The target is Chitin-binding type-3 domain-containing protein.

Target sequence: MTPDEITAAIRRLDDAQFQELLAWVVTPERERRAAQAAVEQAQADLVAELQEAGKLDKPKAVTVEEAIAAPDKVPAWENPLTDHSRMYAKTNVITHNQRFWESTHPGLNAWEPGAHGVDEHIWRDITQQVHPTAPGENTATPGAIPFAPELPVEEGDLIEYEGVTYRVLSAHTTQTYWPPAESPSLFQRT

Starting minibinder: FRRAAKRVYKRLKRAVKNGASLRKVERILRELARVYRKQAESMNIEEIEIFLYLFNAALEWVFSDETDDDLDAIIDDYERALAEYRRRNS

Co-folded model of the target and the binder:
């Protein structure tokens, strides 16, 4: 049910029904939601305690500071499924789909970073914090980024492919079957 | 374990149903964690995972409209799963 559908349903309530709904929202539902968050935190704390005691394995992850210091050492996200020892704790940092993610969820985190419905209250994209300059910092040409498929590019952007820098001639999303070396209508060697 | 856990889960459900303060809920949760921590002292990793599924299922029960008989069923399912695991891996 969408927010608009909920709003329309609320508008159909008579005054007594609306007051009953409002009373339920202000106290029972608000307190219930706070209790749910506390329960999620308590589970995460118990799991963390067992992991620190060596009674339970823990997922491979690093801190934000460790990710900034050694981005190439940051472990990849692994789907924990239903295994509590594989679920991520708040502040854990991992890589997924060539980006860096920090768990911001107060409980155990089994969500896939960047998936539909997974926002920054669950996984926060911290790629810019890890790489505050463009991904071309150590390329042959300053400001050039490595060619990758499905990369949105604009006219004038610089792309590195197989050690050669190309200039994008027109805005498009990159494709594996249109590499810079074979696509002179899209890329110009510089 | 069962008797202590049931007492704490029932107290937690009543507190949630009655709209108790967050501080009271957190106090009950700390007691629950102590009960779980003590029981886990003699368990291996696989047994602890079975045990944590009980934690999840019982906490879902806390926020449900289900009855005390349903909590007994949840704990019964846990006890059967743990006993079956131990038989297979004895």
């Amino acid at each position: 049910m969408t927010p608009d559908e909920i709003t329309a349903a609320i508008r159909r309530l008579d005054d007594a029904q609306f007051q009953e709904l409002l009373a339920w929202v202000v106290t029972p539902e608000r307190e219930r939601r706070a209790a749910q968050a506390a329960v999620e935190q308590a589970q995460a704390d118990l799991v963390a305690e067992l992991q620190e005691a060596g009674k339970l394995d823990k997922p491979k992850a690093v801190t934000v500071e460790e990710a900034i210091a050694a981005p190439d050492k940051v472990p990849a996200w692994e789907n924990p499924l239903t295994d509590h020892s594989r679920m991520y704790a708040k502040t854990n940092v991992i890589t997924h789909n060539q980006r860096f993610w920090e768990s911001t969820h107060p409980g155990l985190n089994a969500w896939e970073p960047g998936a539909h419905g997974v926002d920054e209250h669950i996984w926060r994209d911290i790629t810019q914090q890890v790489h505050p300059t463009a991904p071309g910092e150590n390329t042959a040409t300053p400001g050039a980024i490595p060619f990758a498929p499905e990369l949105p590019v604009e006219e004038g952007d610089l792309i590195e492919y197989e050690g050669v820098t190309y200039r994008v001639l027109s805005a498009h999303t990159t494709q594996t079957y249109w590499p810079p070396a074979e696509s002179p209508s899209l890329f110009q060697r510089t | 374990f069962r008797r202590a856990a049931k007492r704490v889960y029932k107290r937690l459900k009543r507190a949630v149903k009655n709209g108790a303060s967050l501080r009271k809920v957190e106090r009950i949760l700390r007691e629950l964690a102590r009960v779980y921590r003590k029981q886990a002292e003699s368990m291996n990793i696989e047994e602890i995972e079975i045990f944590l599924y009980l934690f999840n299922a019982a906490l879902e029960w806390v926020f449900s409209d289900e009855t005390d008989d349903d909590l007994d069923a949840i704990i019964d399912d846990y006890e059967r799963a743990l006993a079956e695991y131990r038989r297979r891996n004895s």

Every structure and binding outcome here is a prediction from a modelled interface, not a measurement.

The first candidate carries the binder replacement p.Phe63Tyr. In the parent (the best design so far), Phe63 on helix 3 rests against the target's Arg32, Ala35, Gln36 and Val39. Computed binding goes down, and the parent stays. The candidate cannot be placed reliably on the target, but one inference is that this largely nonpolar contact accommodates an added hydroxyl poorly.

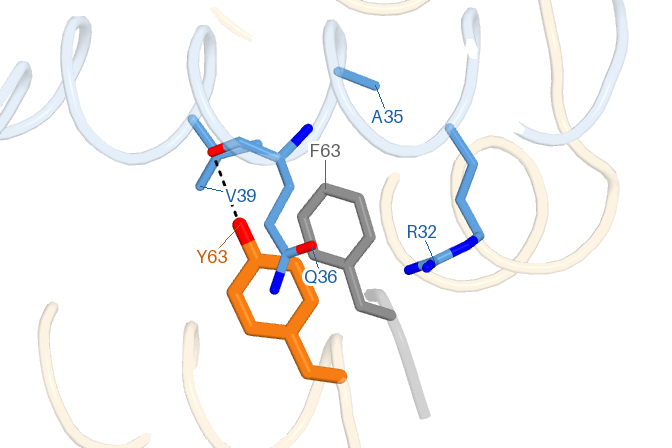
The p.Phe63Tyr replacement, with the old side chain gray, the new one orange, and target Arg32, Ala35, Gln36 and Val39 blue. In every panel, a dashed line is a polar contact in that particular model; the text counts only contacts that most of the models share.

Next, p.Glu49Leu is paired with p.Phe63Gln. The binder's Glu49, also on helix 3, touches target Asp83 and His84, and hydrogen-bonds to the His84 side chain and the backbone of His84 and Ser85. The predicted effect is negative. With the modelled arrangement uncertain, either leucine's inability to make those bonds or the missing ring at 63 could be responsible.

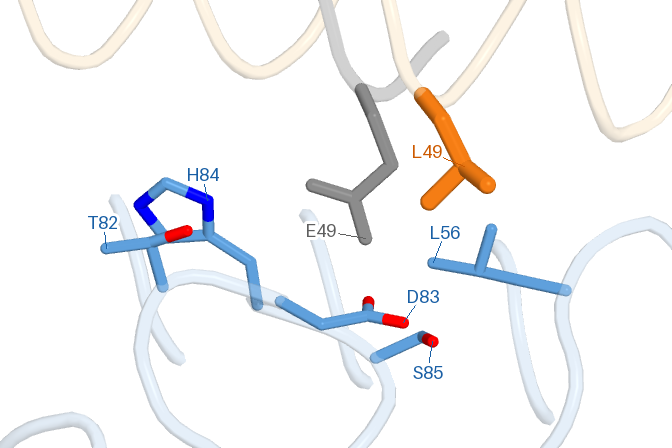
The p.Glu49Leu replacement beside target Asp83, His84 and Ser85.

With p.Lys6Arg, the change falls on helix 1, where Lys6 has no lasting contact with the target. Computed binding is about the same, so lysine stays. Arginine finds no steady partner either, which probably explains the result, although binder Phe55 now meets target Leu46.

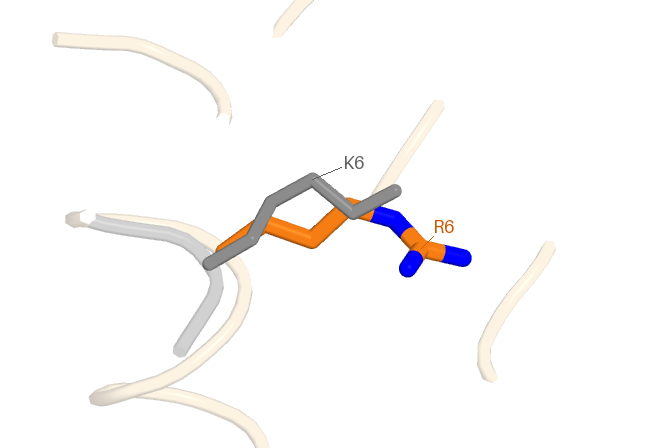
The p.Lys6Arg replacement, with no target residue near enough to draw.

Another candidate combines p.Glu49Gln and p.Leu52His. Binder Leu52 lies against target Val47 and His84, a helical turn from the hydrogen bonds of binder Glu49. Together they are predicted to diminish binding, and no dependable complex emerges. Glutamine may disturb those bonds, or histidine may be too polar beside Val47; the effects cannot be separated.

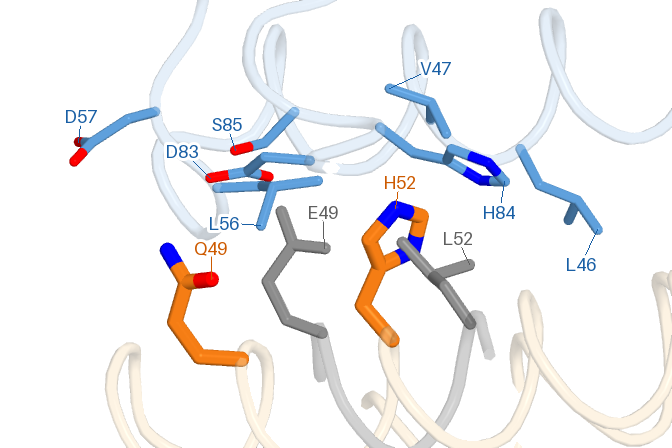
The p.Glu49Gln and p.Leu52His replacements among target Val47, Asp83, His84 and Ser85.

In p.Phe63Thr, a short, branched residue replaces the ring spanning the target helix from Arg32 to Val39. Computed binding falls. The new contacts are uncertain, but threonine probably covers too little surface. Since tyrosine also fares worse, both size and nonpolar character seem to matter.

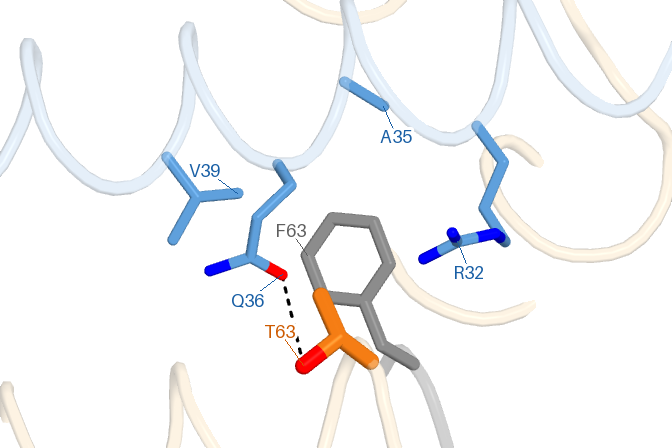
The p.Phe63Thr replacement facing target Arg32, Ala35, Gln36 and Val39.

The pair p.Arg37Asn and p.Phe63Met changes that same ring along with Arg37 on helix 2, which forms a salt bridge with the target's Glu49. The predicted effect is negative, and the binder's placement is unresolved. Asparagine gives up the positive charge, while methionine is nonpolar but lacks a rigid, flat face. Either loss might matter.

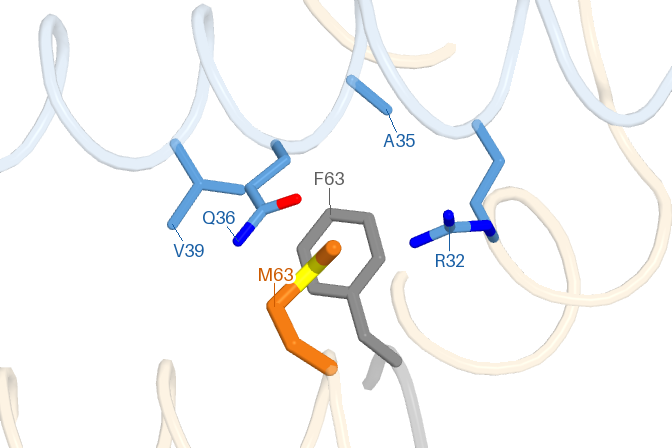
The p.Phe63Met replacement with target Arg32, Ala35, Gln36 and Val39.

On helix 2, p.Leu22Tyr alters a residue that touches target Ala34. Predicted binding holds steady, and the parent is retained. Tyrosine reaches target Ala38 as well as Ala34, and binder Phe55 gains contact with target Leu46. There appears to be room for a ring here, but little reward for it.

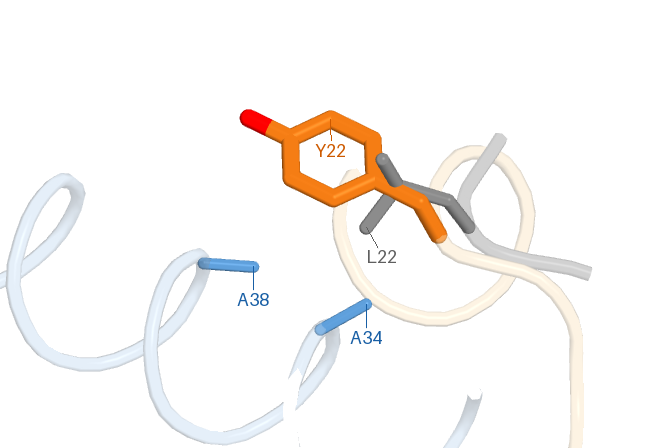
The p.Leu22Tyr replacement near target Ala34 and Ala38.

The replacement p.Tyr36Phe removes the hydroxyl from a helix 2 residue lying against target Leu46. Computed binding hardly moves, so tyrosine stays. Phenylalanine keeps the contact, suggesting that the ring is sufficient. Elsewhere, binder Phe55 picks up target Leu46, and binder Phe63 loses touch with target Arg32.

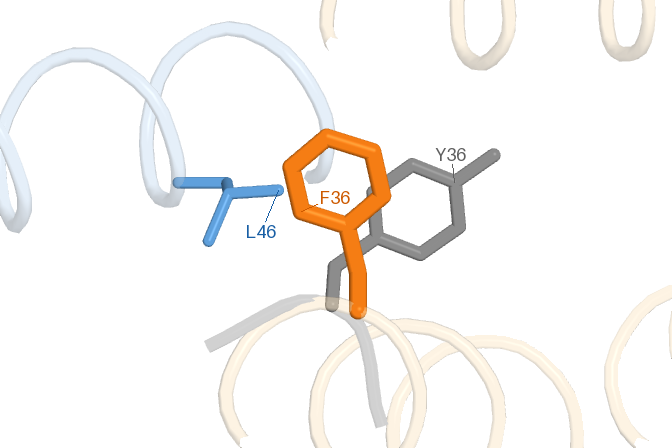
The p.Tyr36Phe replacement next to target Leu46.

With p.Leu52Arg, the leucine that meets target Val47 and His84 is changed on its own. This is predicted to diminish binding. No trustworthy bound structure results, but a long, charged side chain plausibly fits badly where a compact hydrocarbon sat against valine.

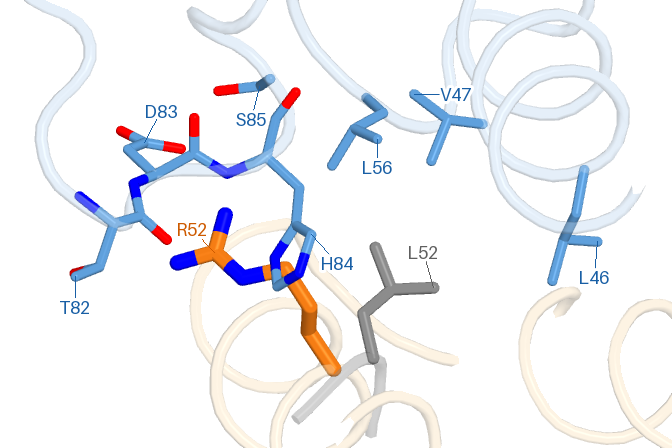
The p.Leu52Arg candidate laid onto the parent's pose, near target Val47 and His84.

The candidate p.Tyr53Asn shortens a helix 3 residue that leans on target Thr82 and His84 and hydrogen-bonds to the side chain and backbone of Thr82. Computed binding goes up, and this becomes the parent. Asparagine only grazes His84, while binder Phe55 gains target Leu46 and binder Phe63 loses target Arg32. The contacts do not explain the gain, since both of those shifts also accompany the neutral p.Tyr36Phe. A residue can look well connected in a model and still be dispensable.

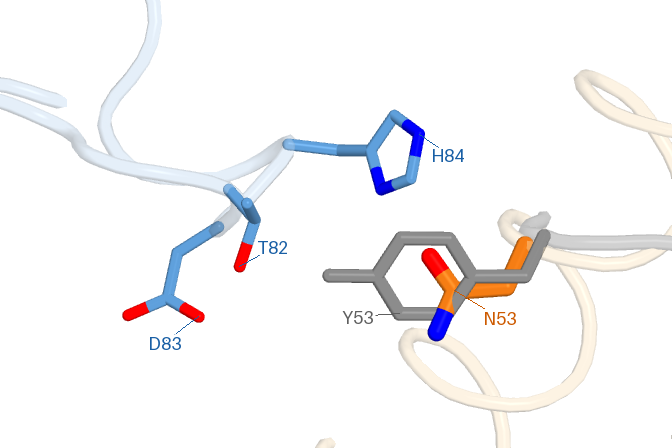
The p.Tyr53Asn replacement beside target Thr82, Asp83 and His84.

In this parent, p.Glu49Pro replaces a glutamate that contacts target Leu56, Asp83 and His84 and hydrogen-bonds to the backbone and side chains of His84 and Ser85. The predicted effect is strongly negative, with no reliable placement. Proline cannot supply those side-chain bonds and, lacking a backbone NH, may also distort helix 3.

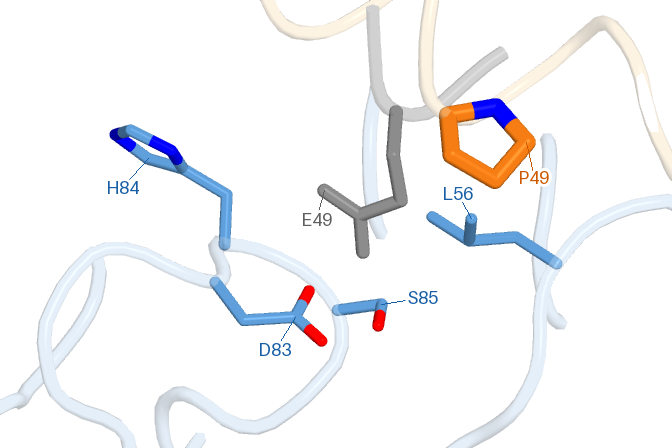
The p.Glu49Pro replacement with target Leu56, Asp83, His84 and Ser85.

Next comes p.Leu52Phe, at a leucine that touches target His84 in the current parent. Computed binding drops sharply. The geometry is uncertain, but phenylalanine is also nonpolar, so bulk or shape is the likelier problem. Taken with the arginine result, this suggests a space suited to something leucine-sized.

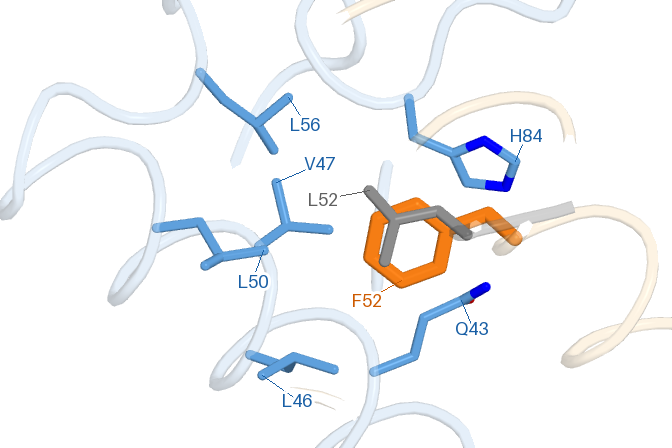
The p.Leu52Phe replacement among target Leu46, Val47, Leu50 and His84.

Two helix 3 residues change in p.Phe55Gln with p.Leu59Asn. Binder Phe55 sits against target Gln43 and Leu46, and binder Leu59 against target Val39. The pair is predicted to boost binding greatly, and both replacements pass into the parent. Gln55 touches Gln43 and hydrogen-bonds to it, while Asn59 keeps the Val39 contact; binder Glu49 no longer reaches target Leu56. Giving the amide of Gln43 a polar partner may help, but neither replacement is tested alone, so the credit belongs to the pair.

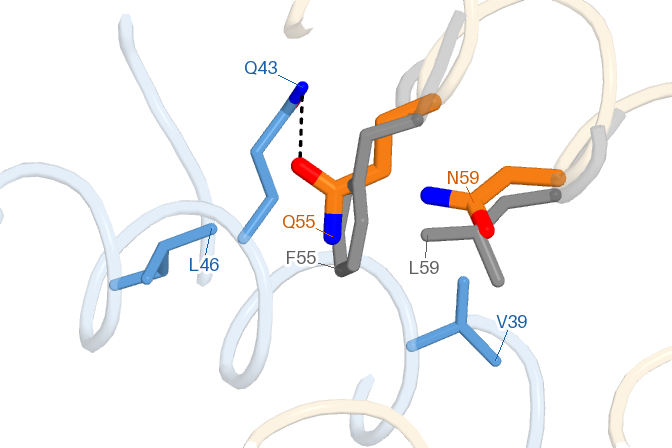
The p.Phe55Gln and p.Leu59Asn replacements opposite target Val39, Gln43 and Leu46.

Near the start of helix 3, p.Ile45Ala trims a side chain that rests on target Leu56. The predicted effect is positive, and alanine is carried forward. It makes only glancing contact with target Lys55 and Leu56. The contacts offer no clear reason, though alanine favors helices and might ease crowding against this target loop.

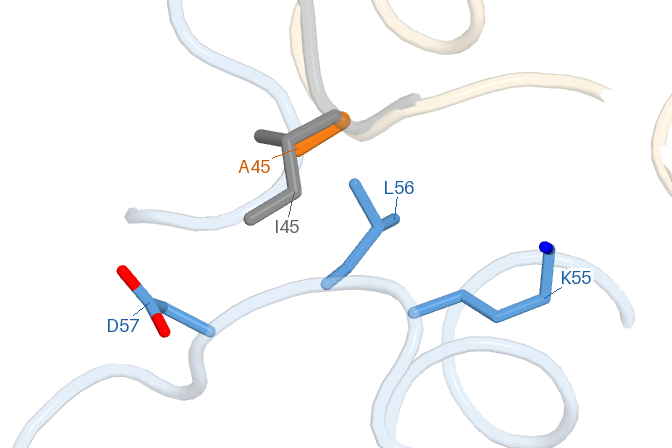
The p.Ile45Ala replacement near target Lys55, Leu56 and Asp57.

The replacement p.Glu49Arg reverses the charge of the binder glutamate that hydrogen-bonds to target His84 and Ser85 while lying near the likewise negative Asp83. Computed binding goes down steeply. Arginine forms a salt bridge with Asp83 and a hydrogen bond to Ser85, and binder Ile48 gains target Leu50, but the bonds to His84 and the loop backbone disappear. Glutamate can accept hydrogen bonds from backbone NH groups, whereas arginine's side chain is a donor. That role apparently outweighs matching the neighboring charge.

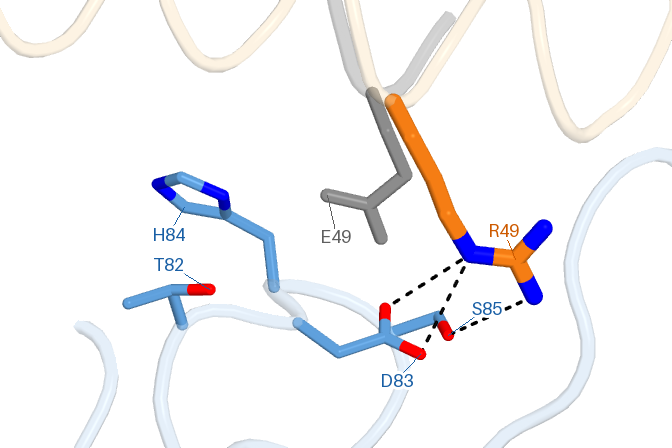
The p.Glu49Arg replacement beside target Thr82, Asp83, His84 and Ser85.

In p.Glu41Val, the residue changed is on helix 2 and makes a backbone hydrogen bond to target Lys55. The predicted effect is neutral, leaving the parent in place. Valine keeps the bond, presumably because a main-chain interaction depends little on the side chain.

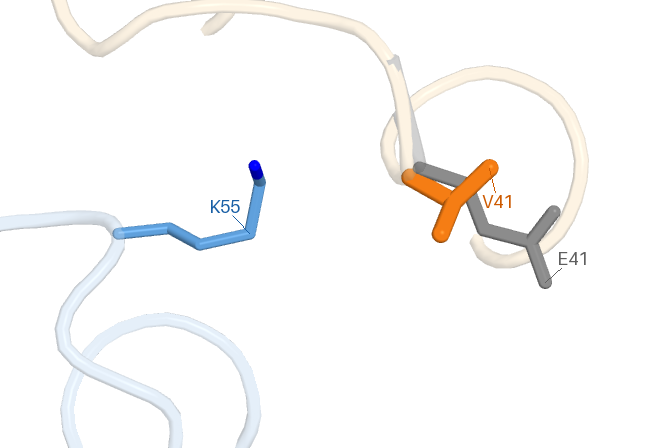
The p.Glu41Val replacement next to target Lys55.

The candidate p.Asn56Asp puts a charge on a helix 3 residue that hydrogen-bonds to target Gln43 and His84. Computed binding is essentially unchanged, and asparagine stays. Aspartate keeps both partners, probably because it has a similar shape and also accepts hydrogen bonds. Meanwhile, binder Ile48 gains target Leu50, and binder Glu49 loses its bond to the side chain of target Ser85.

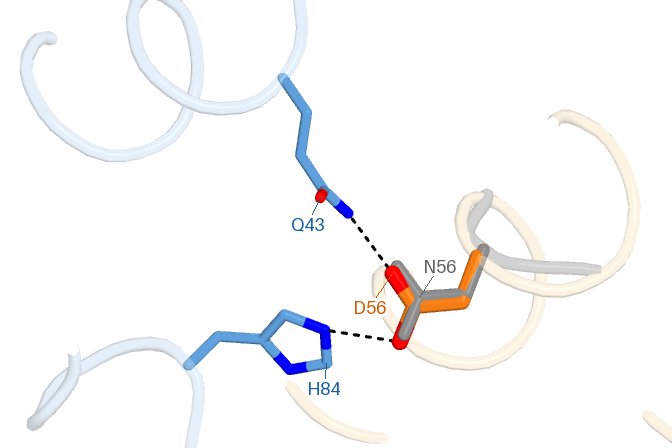
The p.Asn56Asp replacement with target Gln43 and His84.

The best design overall carries p.Ile45Ala, p.Tyr53Asn, p.Phe55Gln and p.Leu59Asn. Its predicted binding is far better than that of the start, and its interface is modelled with confidence.

Final sequence: FRRAAKRVYKRLKRAVKNGASLRKVERILRELARVYRKQAESMNAEEIEIFLNLQNAANEWVFSDETDDDLDAIIDDYERALAEYRRRNS

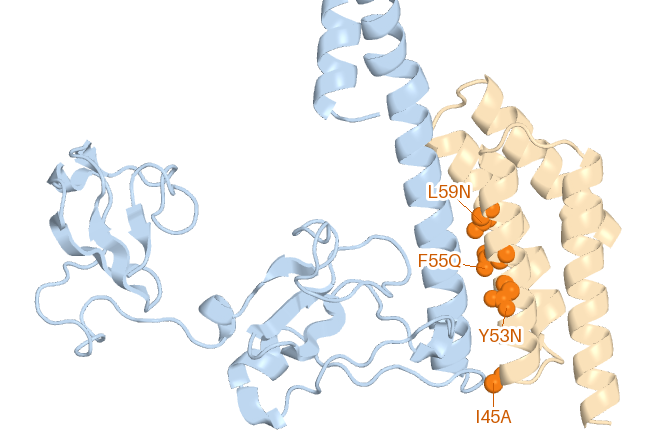
The whole final complex, with the target pale blue, the binder pale orange, and side chains that differ from the start as orange spheres.

The predictions favor keeping three binder residues on helix 3: phenylalanine at 63 against the target helix from Arg32 to Val39, leucine at 52 against target Val47 and His84, and glutamate at 49 bonding to target His84 and Ser85. Around them, they favor a small residue at 45, asparagine over tyrosine at 53, glutamine at 55 together with asparagine at 59, and either asparagine or aspartate at 56 to link target Gln43 and His84.

Binder helix 2 adds nonpolar contacts through positions 22, 25, 29 and 36 and a salt bridge through Arg37. The replacements tried at 22, 36 and 41 are tolerated, while 25 and 29 are untested and 37 is never changed alone. The changes to avoid, by these predictions, are a hydroxyl or a short side chain at 63, a bulky or positively charged residue at 52, and proline or arginine at 49, however inviting a salt bridge to target Asp83 looks.